# Reshaping a minibinder against a bacterial acyl carrier protein

The target is a bacterial acyl carrier protein: MSAVDAPASRLTPPVSERVRKIIASVIEVEIERVTDDAYLGVDLGADVLDQVELEVEIEDEFDVRFADDEFEIKRQTRVCDVIAQVQRKLAEGR

The starting binder is: SEAEKAVERFLNFYEKKLRRMRRIVEEEVEEEGEEESEEEKEERLREMLRRFARIFYRLFERRGGPEILDKEEVVRELMDFLLQ

Backbone model:
């Protein structure tokens, strides 16, 4: 294996990884607990303000703006659901 | 002041989102405050709005808030707006 310059993509992690890091940071839990099937409320302990903060931080990270009814974060929302919503928004071109 | 003007421009840009989020916080305090005095509910609302202001300060800073503004002054202006 020859030494090769790191690809530029390592400075731009996958959308799923970026979303998980935001969730872990906002809710203040270990990244290892932010699994795809984890519920934000009952599994990770997100409160109402964490839900608000997640929307703001995700908009900032991905440079998008969600309409009021376009982004759904609730106690029964899973991590994978958040990721899917972000991926859908990015596929729409913002 | 310059901080007040910069905060005002930021608030205008995010007005709809801030109103929705402020409403969410107020509803949470009222819903969970059924057994609390008015003073206790007011104190909890103030605490939650302080967290809220710190969230938006980070966004304000990243979205091009003037570097020369004093952080504490900006947070104070955000709190003053949120507490009105």
């Amino acid at each position: 294996m020859s030494a090769v310059d790191a690809p530029a993509s390592r400075l731009t992690p996958p959308v799923s990884e970026r979303v998980r890091k935001i969730i872990a940071s906002v809710i203040e839990v270990e990244i290892e607990r932010v699994t795809d099937d984890a519920y934000l409320g009952v599994d990770l302990g997100a409160d109402v303000l964490d839900q608000v903060e997640l929307e703001v931080e995700i908009e900032d990270e991905f440079d998008v703006r969600f309409a009021d009814d376009e982004f759904e974060i609730k106690r029964q929302t899973r991590v994978c659901d958040v990721i899917a919503q972000v991926q859908r928004k990015l596929a729409e071109g913002r | 002041s310059e901080a007040e003007k910069a905060v005002e421009r930021f608030l205008n840009f995010y007005e709809k989102k801030l109103r929705r989020m402020r409403r969410i916080v107020e509803e949470e305090v009222e819903e969970e405050g059924e057994e609390e005095s008015e003073e206790e509910k007011e104190e909890r609302l103030r605490e939650m709005l302080r967290r809220f202001a710190r969230i938006f300060y980070r966004l304000f800073e990243r979205r091009g808030g003037p570097e020369i503004l004093d952080k504490e002054e900006v947070v104070r202006e955000l709190m003053d707006f949120l507490l009105q």

All structures here are computed, and every verdict on binding comes from calculation rather than experiment.

## Lys17 to Arg, Phe52 to Trp, Leu59 to Val

What happens when three binder side chains change size but keep their character? Lys17 forms salt bridges with the target's Glu55 and Glu59, Phe52 rests on target Leu49 and Val52, and Leu59 meets target Val56.

The variant is predicted to be deleterious, so the starting design remains the reference, the best design so far. No reliable binding geometry emerges, leaving the cause unclear.

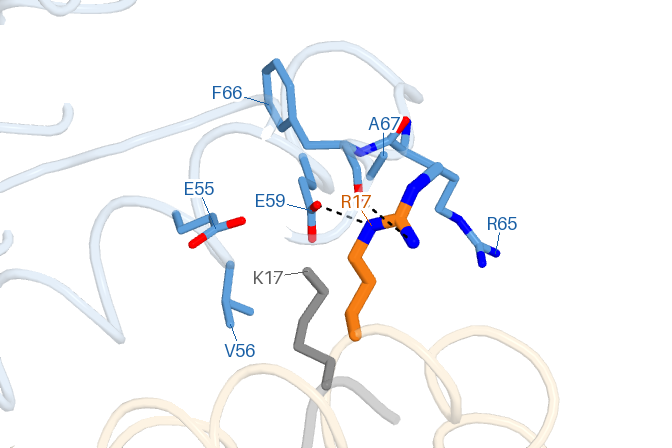
Binder Lys17 to Arg near target Glu55 and Glu59, with the old side chain gray, the new one orange and target residues blue. Each close-up shows one of several predicted models, with close polar atoms joined by dashes; some don't hold up in repeat predictions, and the text doesn't count them.

## Lys17 to Val, Phe52 to Met, Arg63 to Ser

How does the binder fare with two fewer positive charges and a flexible side chain at 52? Besides revisiting Lys17 and Phe52, this variant replaces Arg63, which pairs with the target's Asp60.

These substitutions are expected to hurt. Again the binder cannot be placed with confidence, though shedding positive charge plausibly works against it on so acidic a surface.

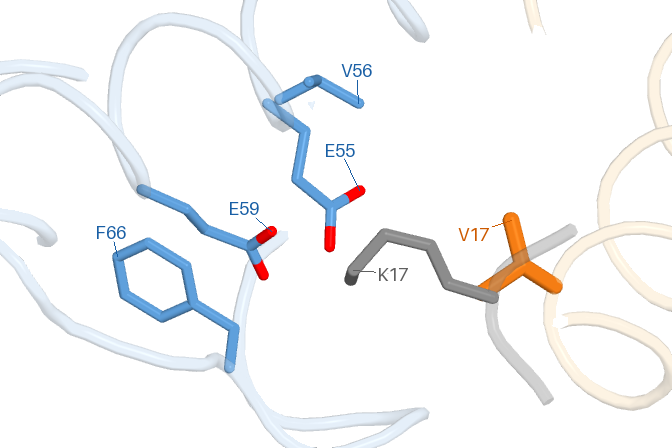
Binder Lys17 to Val near target Glu55, Val56 and Glu59.

## Met21 to Phe, Phe52 to Leu, Arg54 to Gln

What if one helix gains an aromatic ring while the other gives one up? Met21, in the binder's first helix, touches target Val52 and Glu55. In the second, Phe52 covers target Leu49 and Val52, while Arg54 has no lasting partner.

The result is computed to be strongly favorable and becomes the reference. Phe21 keeps methionine's contacts and also reaches target Val56, Leu52 only grazes its neighbors, and Gln54 stays uninvolved. The ring may cover the target's hydrophobic patch better from position 21, although no substitution is tested alone.

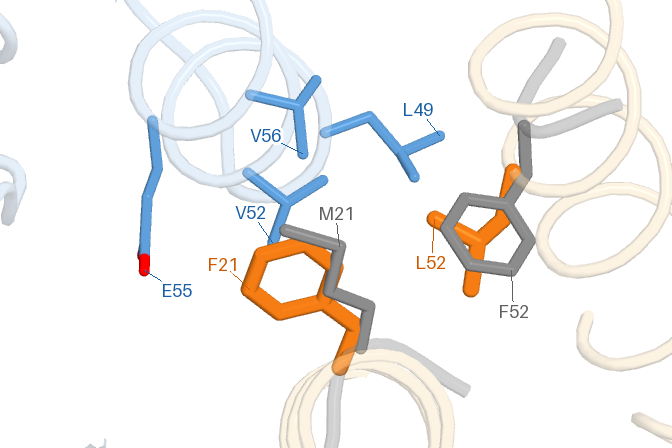
Binder Met21 to Phe and Phe52 to Leu beside target Leu49, Val52, Glu55 and Val56.

## Phe13 to Tyr, Lys16 to Leu, Ile24 to Leu

How sensitive is the first helix to these three changes? Phe13 lies against target Arg65 and makes a backbone hydrogen bond with it, Lys16 pairs with target Asp68, and Ile24 brushes target Val48 and Val52.

The variant is predicted to be neutral, and the reference stands. Tyr13 behaves like phenylalanine, Leu24 skims target Val48, and Leu16 lets go of the target. The Lys16 salt bridge therefore looks dispensable.

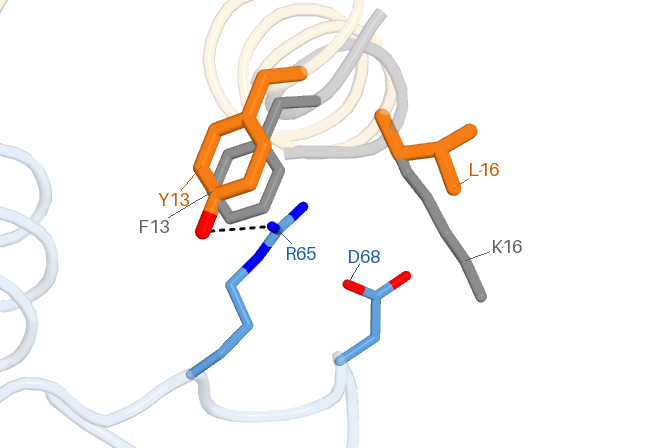
Binder Phe13 to Tyr and Lys16 to Leu near target Arg65 and Asp68.

## Lys16 to Arg, Arg51 to Leu, Arg58 to Phe

Can hydrophobic residues stand in for two second-helix arginines while position 16 stays positive? Arg51 pairs with target Asp47 and leans on target Leu49, Arg58 pairs with target Glu53, and Lys16 with target Asp68.

The combination is expected to hurt badly. Arg16 keeps its salt bridge, but Leu51 retains only the Leu49 contact and Phe58 finds no stable partner. Leaving the target's Glu53 without Arg58 is a plausible cause.

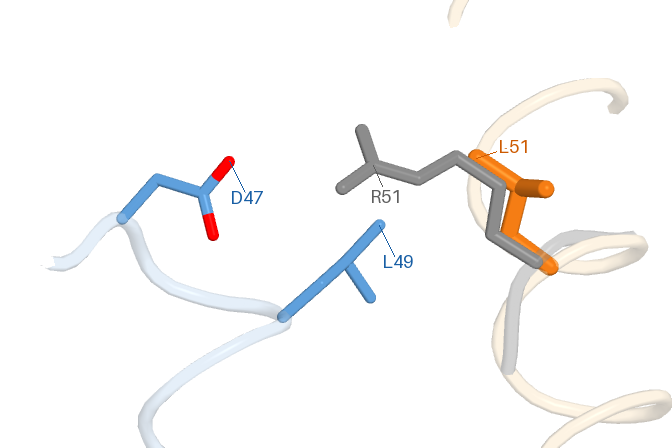
Binder Arg51 to Leu beside target Asp47 and Leu49.

## Tyr14 to Phe, Glu28 to Arg, Arg58 to Met

What follows when position 58 becomes neutral but stays flexible, and two first-helix residues change with it? Arg58 pairs with target Glu53, Tyr14 lightly touches target Glu59, and Glu28 rests against target Val48.

This is computed to be strongly unfavorable. Phe14 grazes target Arg65, Arg28 still meets target Val48, and Met58 hardly reaches target Glu53. Both variants lacking Arg58 fare poorly, suggesting that its charge matters.

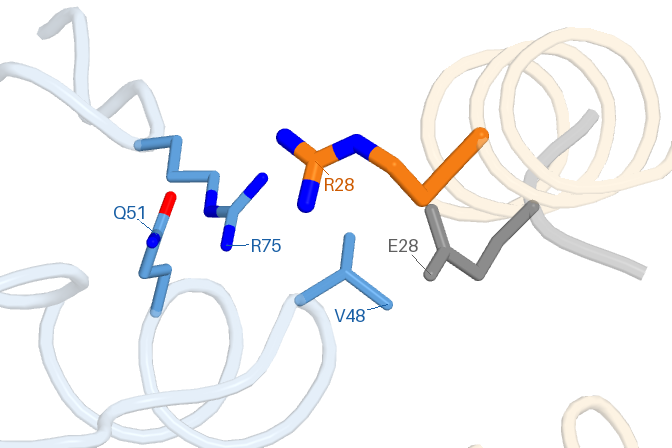
Binder Glu28 to Arg near target Val48, Gln51 and Arg75.

## Phe13 to His, Arg62 to Ile

What do a more polar ring at 13 and a hydrophobic residue at 62 bring? Phe13 sits against target Arg65, while Arg62, in the second helix, bridges target Glu57 and Asp60.

The pair is predicted to be strongly deleterious. His13 disengages, and Ile62 touches target Asp60 without offsetting its charge. Binder Arg58 switches from target Glu53 to Glu57, and binder Arg63 loses target Asp60. The charge network along this helix appears to be disrupted.

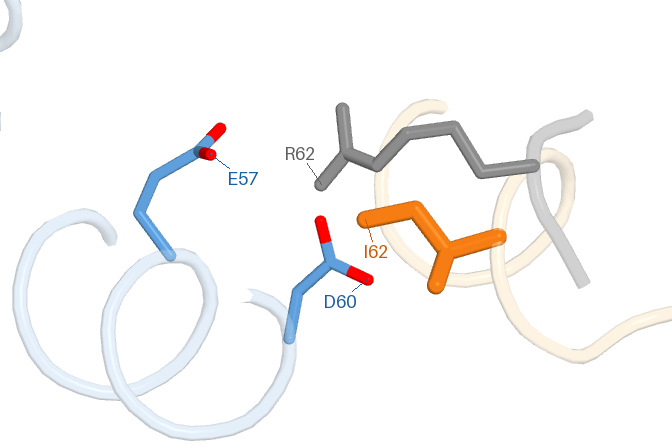
Binder Arg62 to Ile beside target Glu57 and Asp60.

## Phe13 to Glu, Glu28 to His, Ile55 to Arg

What does adding complementary charges do? Phe13 lies beside the target's positive Arg65, second-helix Ile55 beside its negative Glu53, and Glu28 against its Val48.

The changes are expected to hurt. Yet Glu13 pairs with target Arg65, His28 keeps its contact, and Arg55 forms salt bridges with target Asp50 and Glu53 plus a hydrogen bond to the target's Leu49 backbone. Stripping water from these charges may cost more than the new pairs return.

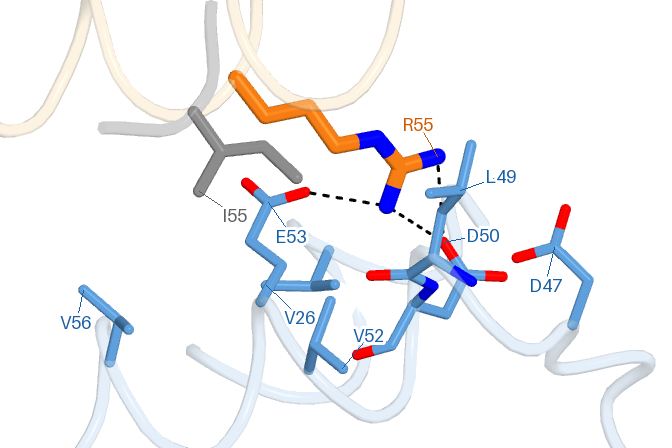
Binder Ile55 to Arg among target Leu49, Asp50 and Glu53.

## Lys16 to Asn, Ile24 to Phe, Ile55 to Phe

How does the interface respond to two extra rings and a shorter residue at 16? Ile24 skims target Val48 and Val52, Ile55 contacts target Glu53, and Lys16 pairs with target Asp68.

The variant is computed to be unfavorable. Asn16 and Phe24 make only glancing contacts. Phe55 spreads across target Glu53, Val56 and Glu57, but binder Phe56 loses target Val56, so the larger ring may be crowding out its neighbor.

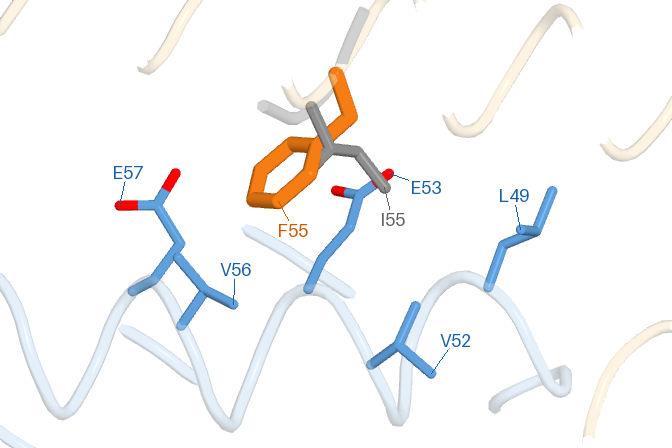
Binder Ile55 to Phe near target Glu53, Val56 and Glu57.

## Ile24 to Leu, Met48 to Trp, Arg62 to Asn

What comes of a bulkier residue at 48 and a neutral polar one at 62? Second-helix Met48 touches target Leu49, Arg62 bridges target Glu57 and Asp60, and Ile24 sits loosely by target Val48 and Val52.

The prediction is strongly deleterious. Trp48 moves over to target Val48, Leu24 remains marginal, and Asn62 has no persistent contact. Since Leu24 was tolerated earlier, the lost Arg62 salt bridges are a likelier cause, though tryptophan may contribute.

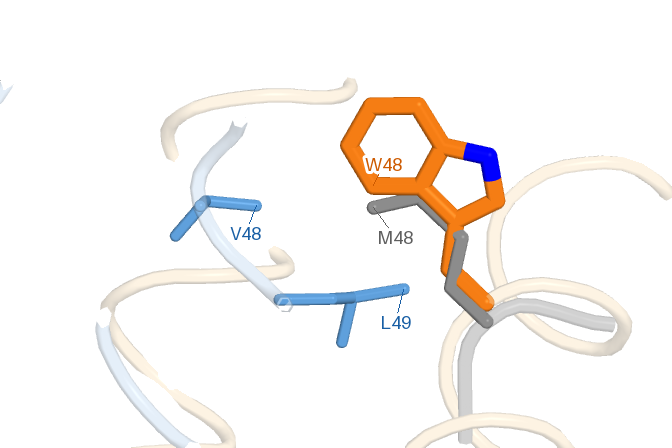
Binder Met48 to Trp beside target Val48 and Leu49.

## Lys16 to Asp, Arg20 to Tyr

What happens when both first-helix partners of the target's Asp68 lose their positive charge? Lys16 and Arg20 each pair with that loop residue, and Arg20 also pairs with target Glu55.

The variant is predicted to be beneficial and takes over as the reference. Asp16 makes no regular contact, while Tyr20 lies along target Asp68 and Asp69, hydrogen bonding to the side chain and backbone of Asp69. Binder Ile55 and Leu59 also settle onto target Val56. A ring tipped with a hydroxyl may suit this loop better than a flexible charge, although the two substitutions are not separated.

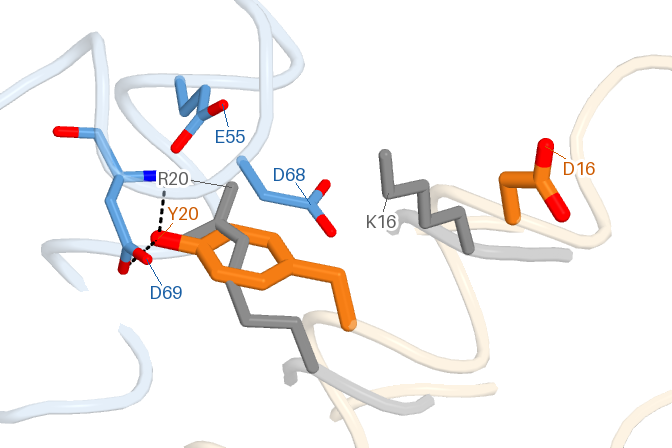
Binder Arg20 to Tyr and Lys16 to Asp near target Glu55, Asp68 and Asp69.

## Glu28 to Asp, Arg51 to Lys, Phe56 to Trp

Do three conservative swaps make a difference? Glu28 touches target Val48, Arg51 engages target Asp47 and Leu49, and second-helix Phe56 rests on target Val56.

Together they are expected to hurt. Every nonpolar contact survives, though Lys51 misses target Asp47. The contacts do not clearly explain the decline, but tryptophan may be too bulky at 56.

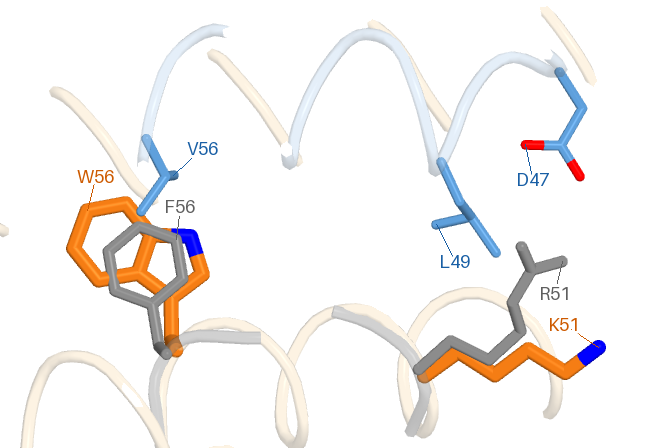
Binder Arg51 to Lys and Phe56 to Trp near target Asp47, Leu49 and Val56.

## Phe13 to Gln, Arg62 to Tyr, Arg63 to Asn

Can uncharged hydrogen-bonding groups do these three jobs? Phe13 has a backbone hydrogen bond with target Arg65, Arg62 and Arg63 both pair with target Asp60, and Arg62 also reaches target Glu57.

The outcome is computed to be strongly unfavorable. The binder shifts, Gln13 and Asn63 disengage, and Tyr62 merely rests against target Asp60. That acidic cluster is left without its countercharges, the probable reason.

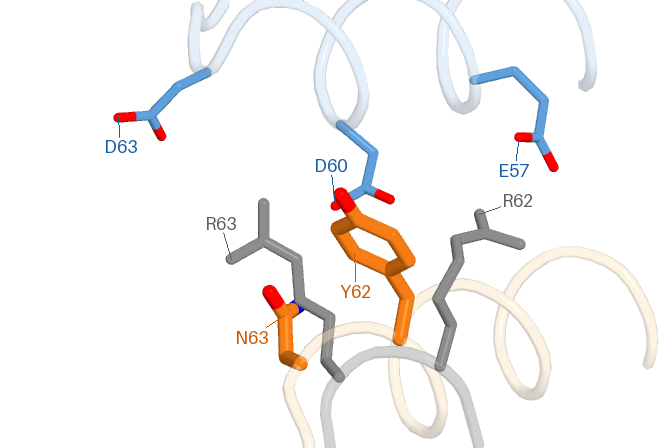
Binder Arg62 to Tyr and Arg63 to Asn near target Glu57, Asp60 and Asp63.

## Glu26 to Arg, Arg76 to Asp

Does reversing two charges elsewhere on the binder matter? Neither Glu26, in the first helix, nor Arg76, in the third, has a regular target partner.

The swap is predicted to be neutral and is not kept. Both new residues stay out of the interface, which probably explains the result, although binder Tyr20 loses its hydrogen bond to the target's Asp69 side chain.

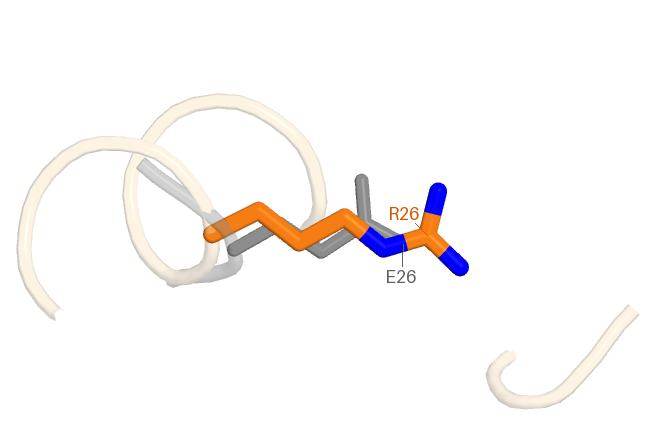
Binder Glu26 to Arg, with no target residue close enough to draw.

## Leu52 to Ala, Leu59 to Gly

What does trimming two second-helix leucines do? Leu52 only brushes target Leu49 and Val52, whereas Leu59 sits against target Val56 and Asp60.

The trimming is expected to hurt considerably. Ala52 still makes faint contact, Gly59 scarcely reaches target Val56, and several first-helix contacts rearrange. Glycine probably leaves a gap and loosens the helix, and the smaller residue at 52 may weaken the binder's own packing.

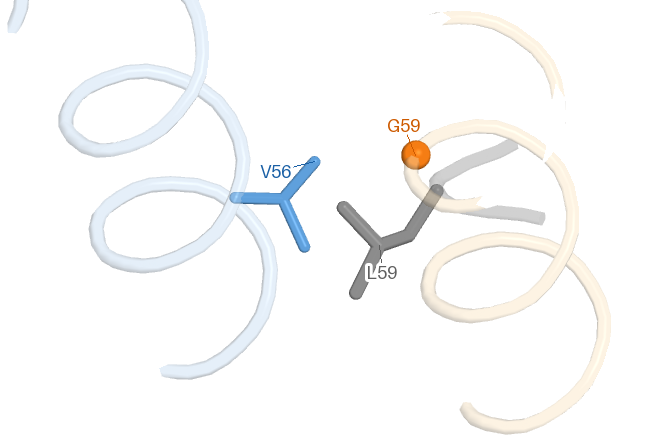
Binder Leu59 to Gly near target Val56, with the old binder laid onto the new pose.

## Arg23 to Lys, Arg51 to His, Phe56 to Leu

How do smaller side chains perform at these sites? First-helix Arg23 grazes target Asp68, Arg51 engages target Asp47 and Leu49, and Phe56 contacts target Val56.

The variant is predicted to be strongly deleterious. His51 keeps only target Leu49, while Lys23 and Leu56 lose touch with the target. Taken with the tryptophan variant, this hints that phenylalanine is the best-fitting size at 56, though position 51 changes in both.

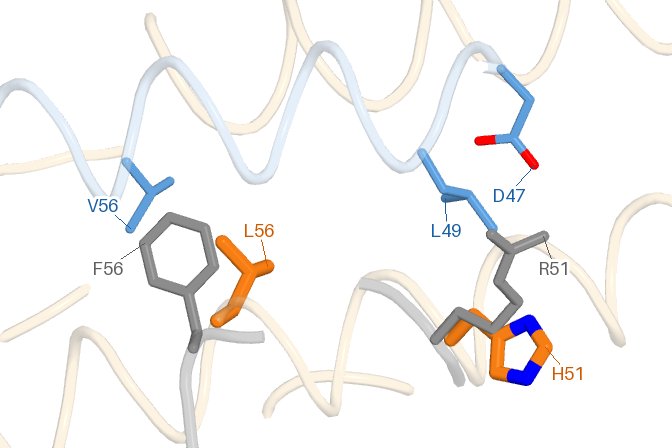
Binder Arg51 to His and Phe56 to Leu near target Asp47, Leu49 and Val56.

## Leu11 to Ile, Glu34 to Ala, Met48 to Lys

What is the effect of one interface substitution and two outside it? Met48 touches target Leu49, while first-helix Leu11 and loop residue Glu34 have no steady partners.

The set is expected to help, and it becomes the reference. Lys48 preserves the Leu49 contact, Ile11 and Ala34 remain uninvolved, and binder Lys17 now lies against target Arg65. Contacts explain little here, but adding a lysine and removing a glutamate may improve attraction to the acidic target.

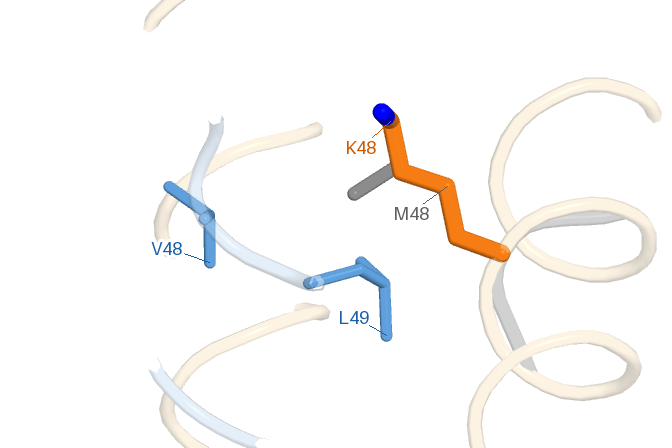
Binder Met48 to Lys beside target Val48 and Leu49.

## Tyr14 to His, Glu28 to His, Arg51 to Gly

What if position 51 loses its side chain altogether as two histidines come in? Arg51 engages target Asp47 and Leu49, Tyr14 now rests on target Arg65, and Glu28 on target Val48.

The variant is predicted to be neutral, leaving the reference in place. His28 keeps its contact, while His14 and Gly51 make only slight ones. The salt bridge to target Asp47 thus seems optional, at least with Lys48 present, so earlier declines involving Arg51 may stem from the accompanying substitutions.

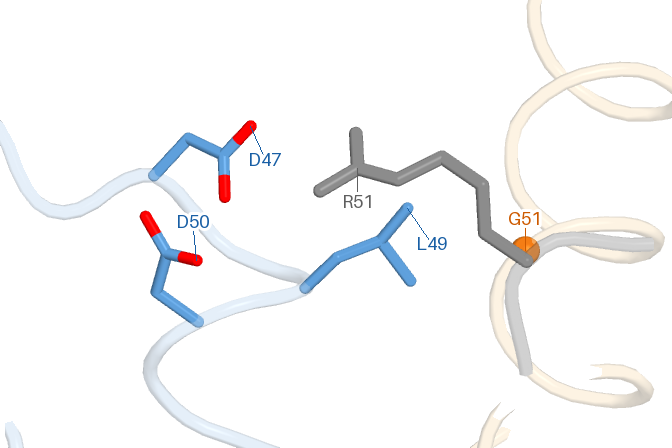
Binder Arg51 to Gly near target Asp47, Leu49 and Asp50.

## Arg19 to Ala, Glu28 to His, Arg63 to His

How does histidine serve at 28 and 63, alongside alanine at 19? Glu28 touches target Val48, Arg63 pairs with target Asp60, and first-helix Arg19 has no consistent partner.

The computed effect is neutral, and the variant is not adopted. Ala19 stays uninvolved, His28 holds its contact, and His63 hydrogen bonds to target Asp60. That bond may be enough while binder Arg62 still supplies a charge.

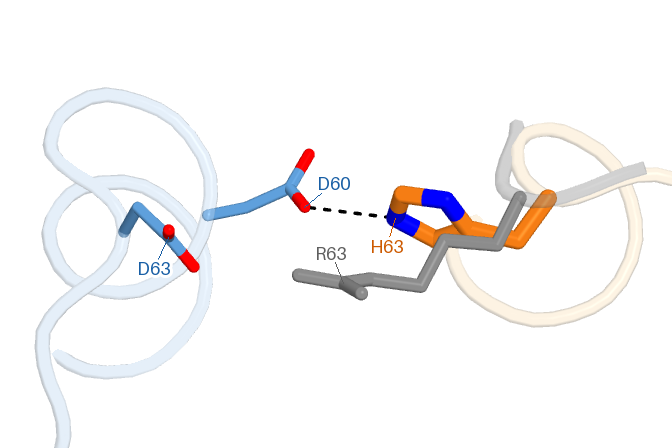
Binder Arg63 to His near target Asp60 and Asp63.

## What this target wants from a binder

The best design carries Leu11 to Ile, Lys16 to Asp, Arg20 to Tyr, Met21 to Phe, Glu34 to Ala, Met48 to Lys, Phe52 to Leu and Arg54 to Gln. It is predicted to bind far better than the start, with a confidently modelled interface.

Its sequence is: SEAEKAVERFINFYEDKLRYFRRIVEEEVEEEGAEESEEEKEERLREKLRRLAQIFYRLFERRGGPEILDKEEVVRELMDFLLQ

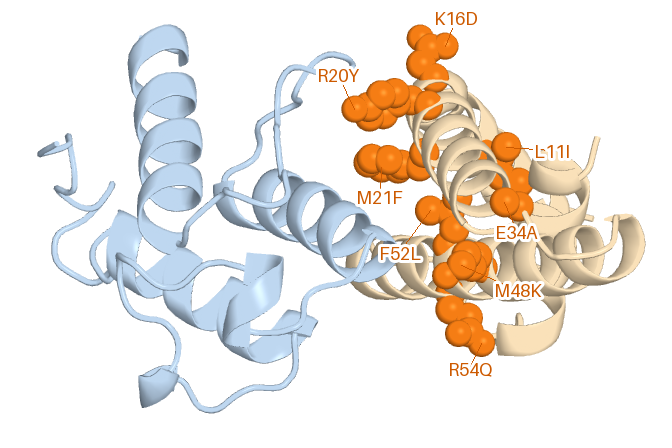
The final complex, with the target pale blue, the binder pale orange and side chains that differ from the start as orange spheres.

The predictions favor a well-fitted hydrophobic center. Binder Phe21, Ile55, Phe56 and Leu59 converge on the target's Val56, with Phe21 also covering target Val52 and a medium-sized leucine at binder position 52. Binder Val25, Lys48 and Arg51 meet target Leu49.

Around that center, they favor long, positive side chains: Arg58 for target Glu53, Arg62 for target Glu57 and Asp60, and Lys17 for target Glu55 and Glu59. Against the target's loop, aromatic residues do well, with Tyr20 along target Asp68 and Asp69, and Phe or Tyr at binder position 13 near target Arg65. Binder positions 16 and 51 look more forgiving, and 63 accepts histidine.

Because substitutions always came in groups, these preferences are inferences. The predictions argue most consistently against removing Arg58 or Arg62, and also against resizing Phe56, shrinking Leu59, or putting a charge or a ring at 55, even when it makes new contacts.